The starting design is an antibody Fv set against the helices of a WXG100 family type VII secretion target from Verrucomicrobiota. VL supplies most of the interface, with VH alongside.

Target: MSLAGQRSRIVGLTRELASHWERTRESWRDAQAQEFERKYLEEIHSGVSAAIAAMDQIDKQISKLRNDCG

Starting design: VH: EVQLQESGPSLVKPSQTLSLTCSVTGDSITSGYWNWIRKFPGNKLEYMGYINYRGGTAYNPSLESRISITRDTSKNQYYLQLNSVTTEDTATYFCARLPPFSPDMYWGQGTTLTVSS VL: QAVVTQESALTTSPGETVTLTCRSSTGTVASRYFANWVQEKPDHLFTGLIGGDGIREPGVPARFSGSLIGDKAALTITGAQTEDEAIYFCALERFGRFVFGGGTKLTVL

All structures and binding effects here come from computation, and none from measurement. Numbering is sequential along each chain. Binder residues are marked VH or VL, and unmarked residues are the target's.

VL Phe34 sits between two helical stretches, flanked by VL CDR2 around Arg7 and VL CDR3 around His45. The VH loops lie near Arg15, Ser19 and Glu22. Each variant is made from the parent, the best design so far.

## Variant 1: VL Gly54Asp

VL Gly54, in CDR2, grazes Arg7. The model suggests that aspartate here greatly loosens binding, and the parent stays. No reliable pose emerges. Although an acid could pair with Arg7, nearby Asp56 may repel it, or the loop may need glycine's flexibility.

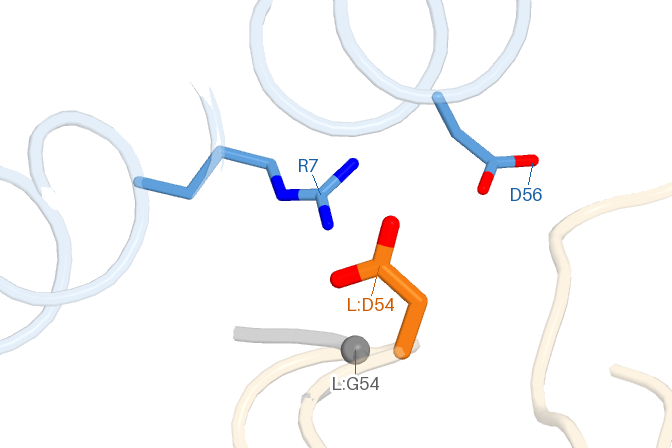
VL Gly54Asp is laid onto the parent's pose beside Arg7 and Asp56, with the old residue gray, the new orange and target residues blue. The close-ups each come from a single predicted structure, whose polar contacts are dashed; the description keeps to bonds found in a majority of the models.

## Variant 2: VL Phe34Met

VL Phe34, in CDR1, rests against Val11, Thr14, His45, Val48 and Ser49. Methionine sharply weakens predicted affinity and is dropped. The binder's placement becomes uncertain, perhaps because a flexible chain cannot replace a broad, rigid ring.

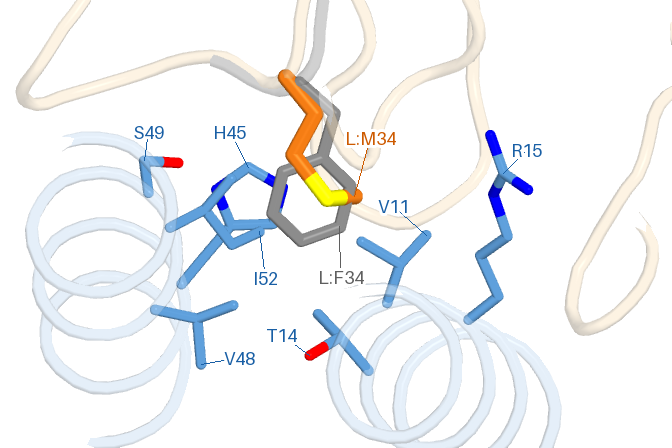
VL Phe34Met is shown among Val11, Thr14, His45, Val48 and Ser49.

## Variant 3: VL Arg32Phe and VL Asp53Ile

VL Arg32 makes a backbone hydrogen bond to His45. VL Asp53 lies against Arg7, Ser8 and Val11, bonding to Ser8 and, through its backbone, to Arg7. The pair seems unfavorable to modeled binding and is discarded. No dependable pose results. Isoleucine cannot keep the bond to Ser8, though either edit could be responsible.

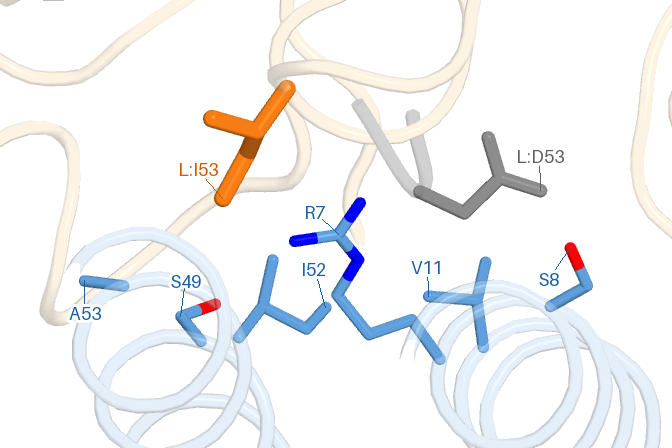
VL Asp53Ile is laid onto the parent's pose near Arg7, Ser8 and Val11.

## Variant 4: VL Gly52Glu

VL Gly52, in CDR2, lightly contacts Val11, Arg15 and Ile52. Glutamate is predicted to loosen binding, so glycine stays. The pose is unresolved, but crowding may outweigh any attraction to Arg15.

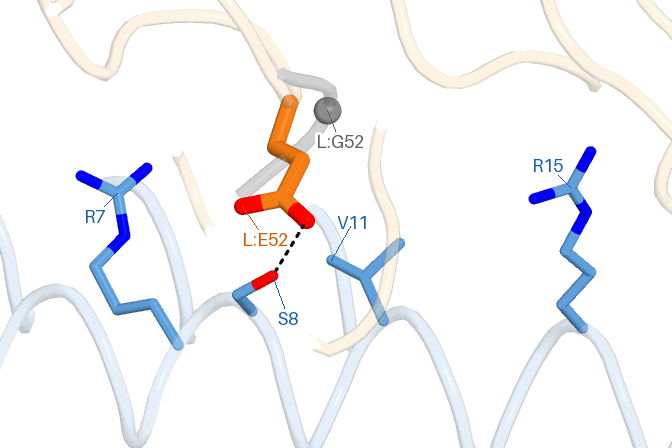
VL Gly52Glu appears with Arg7, Ser8, Val11 and Arg15.

## Variant 5: VL Arg94Tyr and VL Arg97His

Both CDR3 arginines form salt bridges, VL Arg94 with Glu42 and VL Arg97 with Glu22. The former also leans on His45 and hydrogen-bonds to Ser46 and the Glu42 backbone. Together the edits weaken computed affinity, and neither is kept. The model finds no firm placement, plausibly because two target acids lose their charged partners.

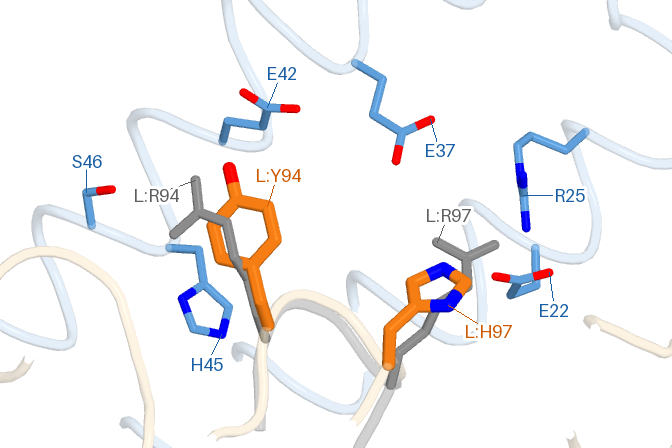
VL Arg94Tyr and VL Arg97His are shown with Glu22, Glu42, His45 and Ser46.

## Variant 6: VL Phe95Leu

VL Phe95, in CDR3, contacts Leu17, Ala18, Trp21, Leu41 and His45. Leucine appears favorable to predicted binding, and this variant becomes the parent. The new residue retains Leu41 and His45, including a backbone hydrogen bond to the histidine, and trades the other contacts for Glu37 and Glu42. A smaller, branched side chain may fit more easily along this one helix.

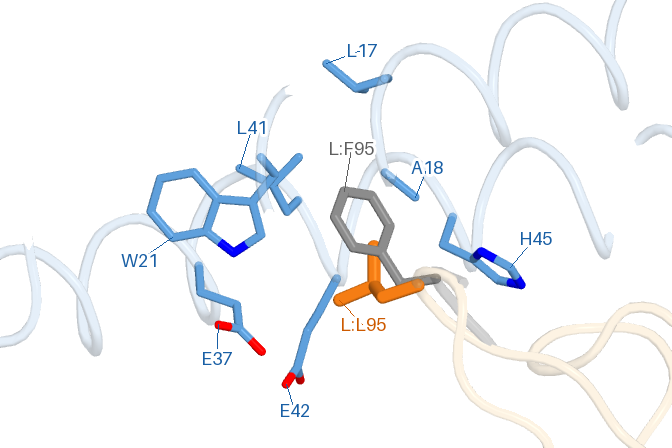
VL Phe95Leu is shown among Leu17, Ala18, Trp21, Glu37, Leu41, Glu42 and His45.

## Variant 7: VH Pro99Leu and VL Arg32Gly

In this parent, VH Pro99 in CDR3 makes a backbone hydrogen bond to Arg15, while VL Arg32 brushes His45, Ser46 and Ser49. Modeling suggests much looser binding for the pair, which is set aside. No clear pose forms. Both edits add backbone freedom and could unsettle their loops, but their effects cannot be separated.

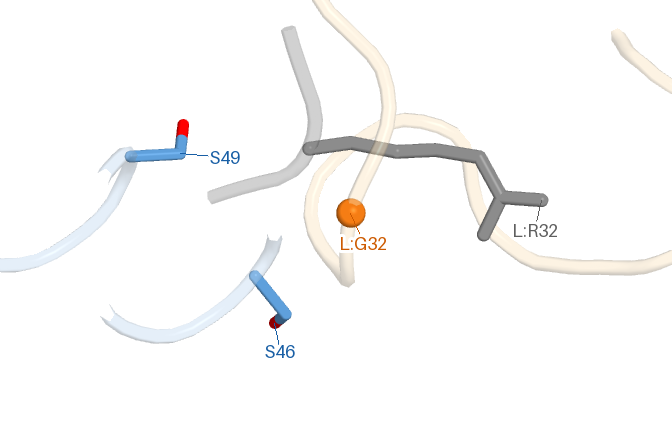
VL Arg32Gly appears beside Ser46 and Ser49.

## Variant 8: VH Tyr33Lys and VL Phe34Asn

VH Tyr33, in CDR1, hydrogen-bonds to Ser19, and VL Phe34 covers the patch around Val11 and Val48. Predicted affinity falls steeply, and the parent stands. The complex has no trustworthy arrangement. Small, polar asparagine probably suits the valines poorly, although the lysine may also contribute.

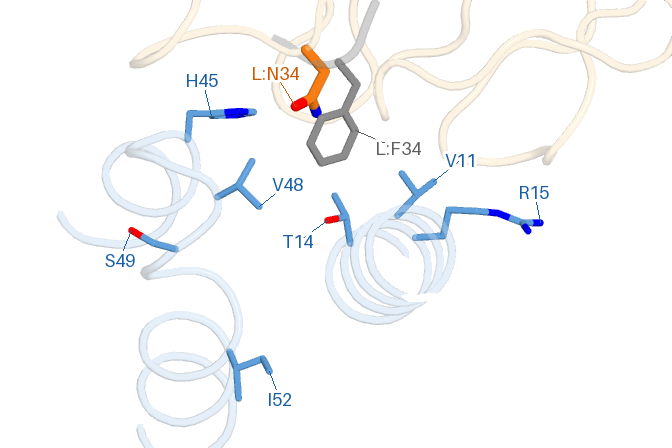
VL Phe34Asn is shown among Val11, Thr14, His45, Val48 and Ser49.

## Variant 9: VH Arg54Asn

VH Arg54, in CDR2, lies close to another positive charge, Arg23. The edit seems inconsequential for modeled binding and is not adopted. Asparagine only skims Arg23, so the repulsion it removes probably costs little.

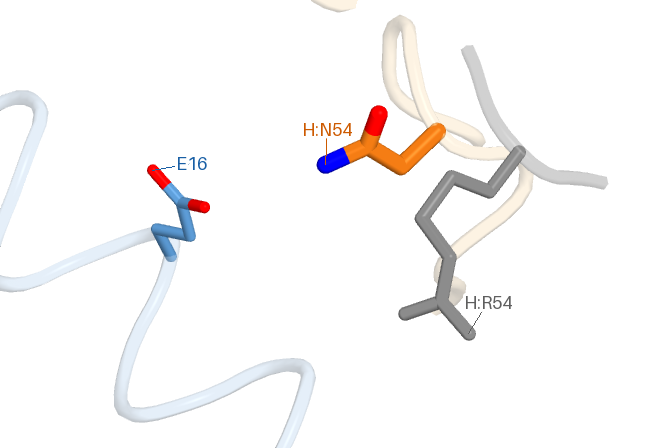
VH Arg54Asn is shown near Glu16, with the parent laid onto the variant's pose.

## Variant 10: VL Phe34Leu

The VL Phe34 ring spans Val11 and Thr14 on one side and His45, Val48 and Ser49 on the other. The modeled complex suggests that leucine loosens binding, so phenylalanine remains. Leucine packs against only Val11 and His45. Hydrophobicity apparently falls short without the ring's breadth.

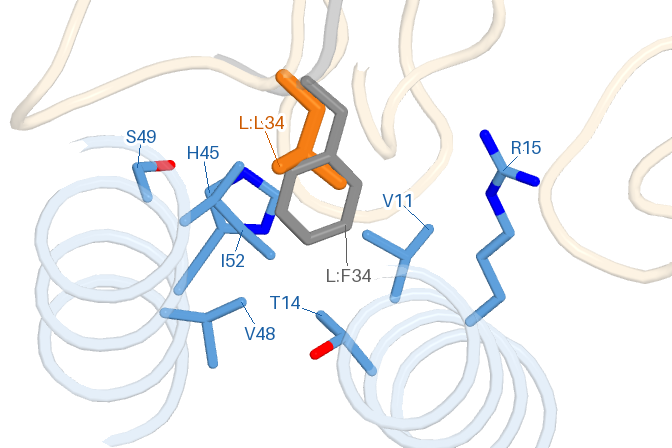
VL Phe34Leu is shown among Val11, Thr14, His45, Val48 and Ser49.

## Variant 11: VL Arg97Glu

VL Arg97 forms a salt bridge with Glu22. Reversing its charge weakens expected affinity, and the arginine is retained. Glutamate finds no lasting contact, and VH Pro99 loses its backbone bond to Arg15. Replacing an attraction with a repulsion is the likely cause.

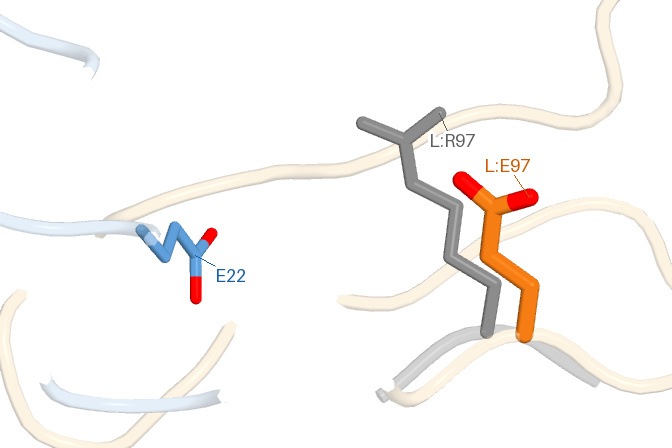
VL Arg97Glu appears with Glu22.

## Variant 12: VL Gly52Asn

VL Gly52 lies just within reach of Val11, Arg15 and Ile52. Asparagine looks strongly unfavorable to computed binding and is rejected. The pose is again uncertain. Since a neutral side chain also fares badly, space or backbone shape seems a likelier constraint than charge.

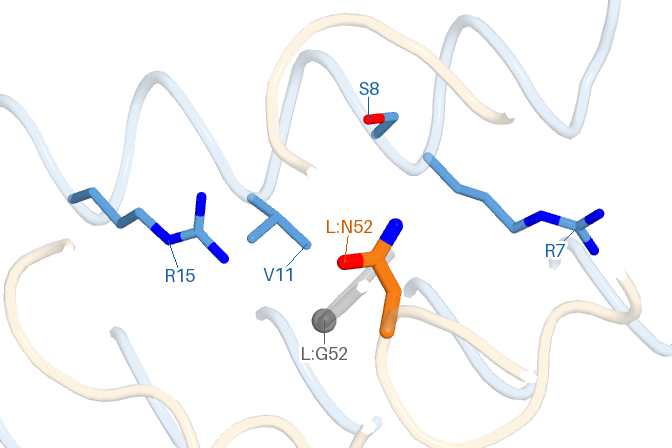
VL Gly52Asn appears with Arg7, Ser8, Val11 and Arg15.

## Variant 13: VH Pro100Gln and VL Ile55Asn

VH Pro100, in CDR3, grazes Arg15, and VL Ile55, in CDR2, rests on Ala4. The model suggests tighter binding, and both edits pass into the parent. VL Asn55 keeps the packing and adds hydrogen bonds to Arg7 and the Ala4 backbone. VH Gln100 still only grazes Arg15, but VH Pro99 now settles against that arginine. Either the new bonds or the new packing could explain the gain.

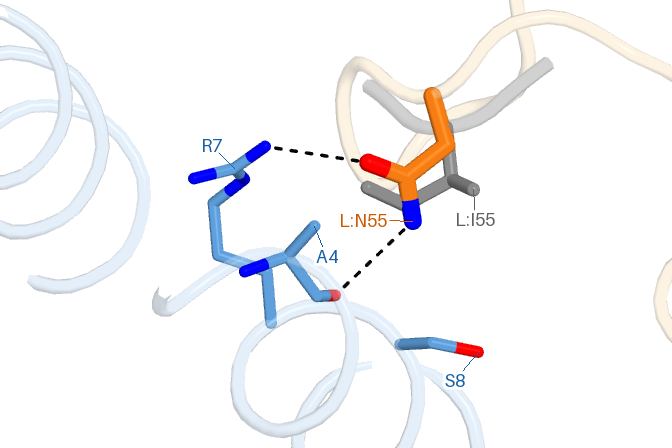
VL Ile55Asn is shown beside Ala4, Arg7 and Ser8.

## Variant 14: VL Gly52Tyr

Tyrosine puts a ring where VL Gly52 faintly contacts Val11, Arg15 and Ile52. Predicted affinity is far weaker, and the parent is unchanged. The lack of a convincing pose is consistent with there being little room for a side chain.

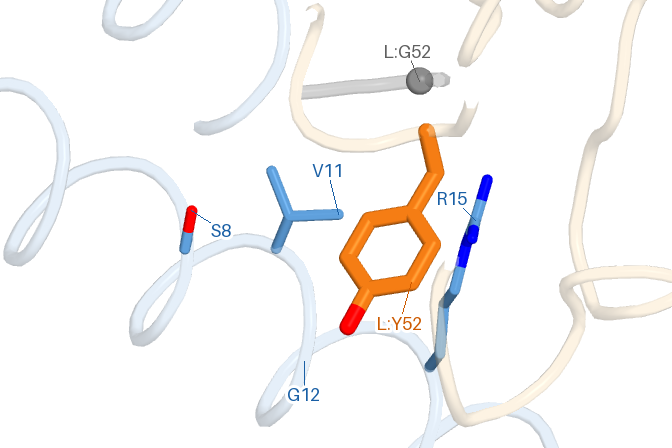
VL Gly52Tyr appears with Ser8, Val11, Gly12 and Arg15.

## Variant 15: VH Ala58Ser

VH Ala58, in CDR2, has only marginal contact with Glu22 in this parent. Serine seems to make little difference to modeled binding and is not kept. It holds no steady contact, which suggests that the position contributes little.

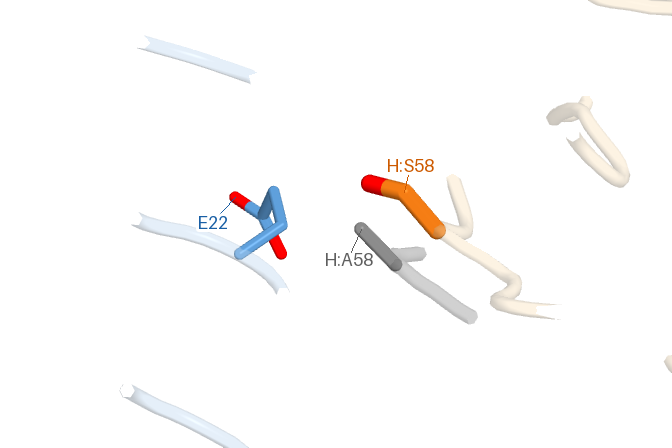
VH Ala58Ser is shown with Glu22.

## Variant 16: VH Gly56Ser

VH Gly56, in the same loop, brushes Glu26. The modeled complex suggests essentially unchanged binding, so the parent stays. Serine gains a hydrogen bond to Glu26, but this may only repay the cost of displacing water.

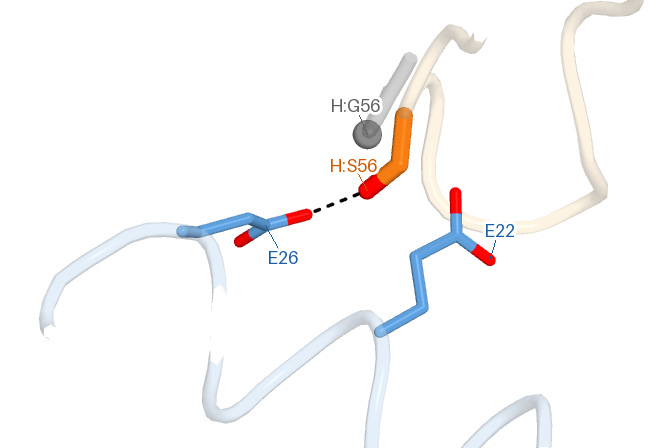
VH Gly56Ser appears with Glu22 and Glu26.

## Variant 17: VL Ser31Gly

VL Ser31, in CDR1, hydrogen-bonds through its backbone to Ser46. Glycine improves predicted affinity and is carried forward. The Ser46 bond persists, and the backbones of VL Val29, VL Gly31 and VL Arg32 gain bonds to Ser49, while VL Ala30 loses its backbone bond with Ala50. Glycine probably lets the loop reshape around Ser49.

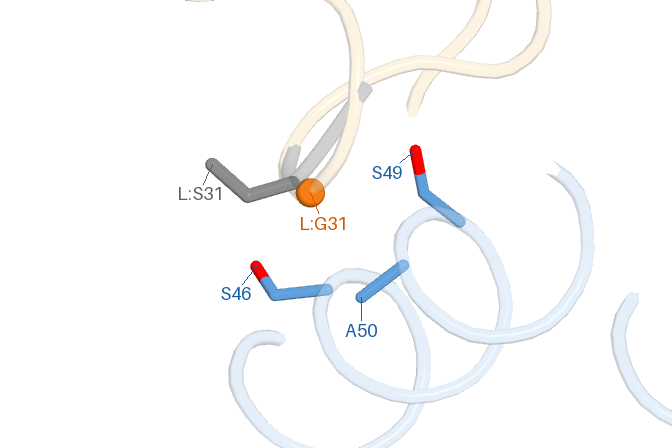
VL Ser31Gly is shown beside Ser46, Ser49 and Ala50.

## The resulting design

The best design overall is variant 17, which combines VH Pro100Gln, VL Ser31Gly, VL Ile55Asn and VL Phe95Leu. Its interface is modeled with confidence, and its predicted binding is far better than that of the starting design.

Final design: VH: EVQLQESGPSLVKPSQTLSLTCSVTGDSITSGYWNWIRKFPGNKLEYMGYINYRGGTAYNPSLESRISITRDTSKNQYYLQLNSVTTEDTATYFCARLPQFSPDMYWGQGTTLTVSS VL: QAVVTQESALTTSPGETVTLTCRSSTGTVAGRYFANWVQEKPDHLFTGLIGGDGNREPGVPARFSGSLIGDKAALTITGAQTEDEAIYFCALERLGRFVFGGGTKLTVL

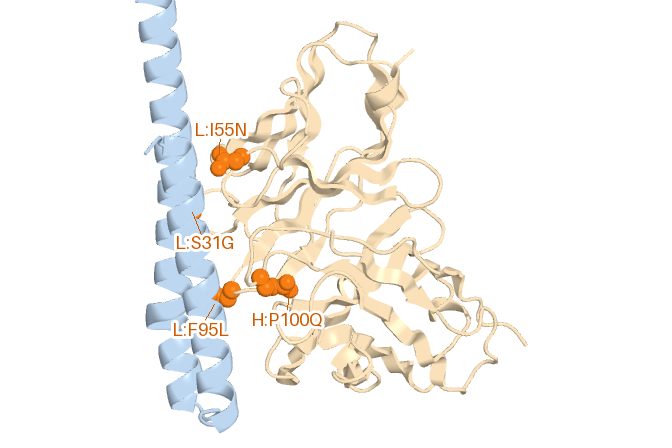
The whole final complex shows the target in pale blue and the binder in pale orange, with side chains that differ from the start as orange spheres.

## What this target wants

The predictions favor a broad aromatic ring, VL Phe34, over Val11 and Val48, and the smaller VL Leu95 against Leu41 and His45. Around these they favor complementary charges: VL Arg97 for Glu22 and, on less direct evidence, VL Arg94 for Glu42 and the unedited VL Glu93 for Arg15.

The favored design also offers hydrogen bonds, from VL Asp53 to Ser8, VL Asn55 to Ala4 and Arg7, VH Tyr33 to Ser19 and the VH Pro99 backbone to Arg15, though none of these positions is tested alone. Glycine is preferred at VL positions 31, 52 and 54, where the loops approach the helices.

The changes to avoid, by these predictions, are adding side chains at VL Gly52 or VL Gly54, removing the VL Phe34 ring and facing Glu22 with an acid. Small polar replacements in VH CDR2 are tolerated but bring no expected gain.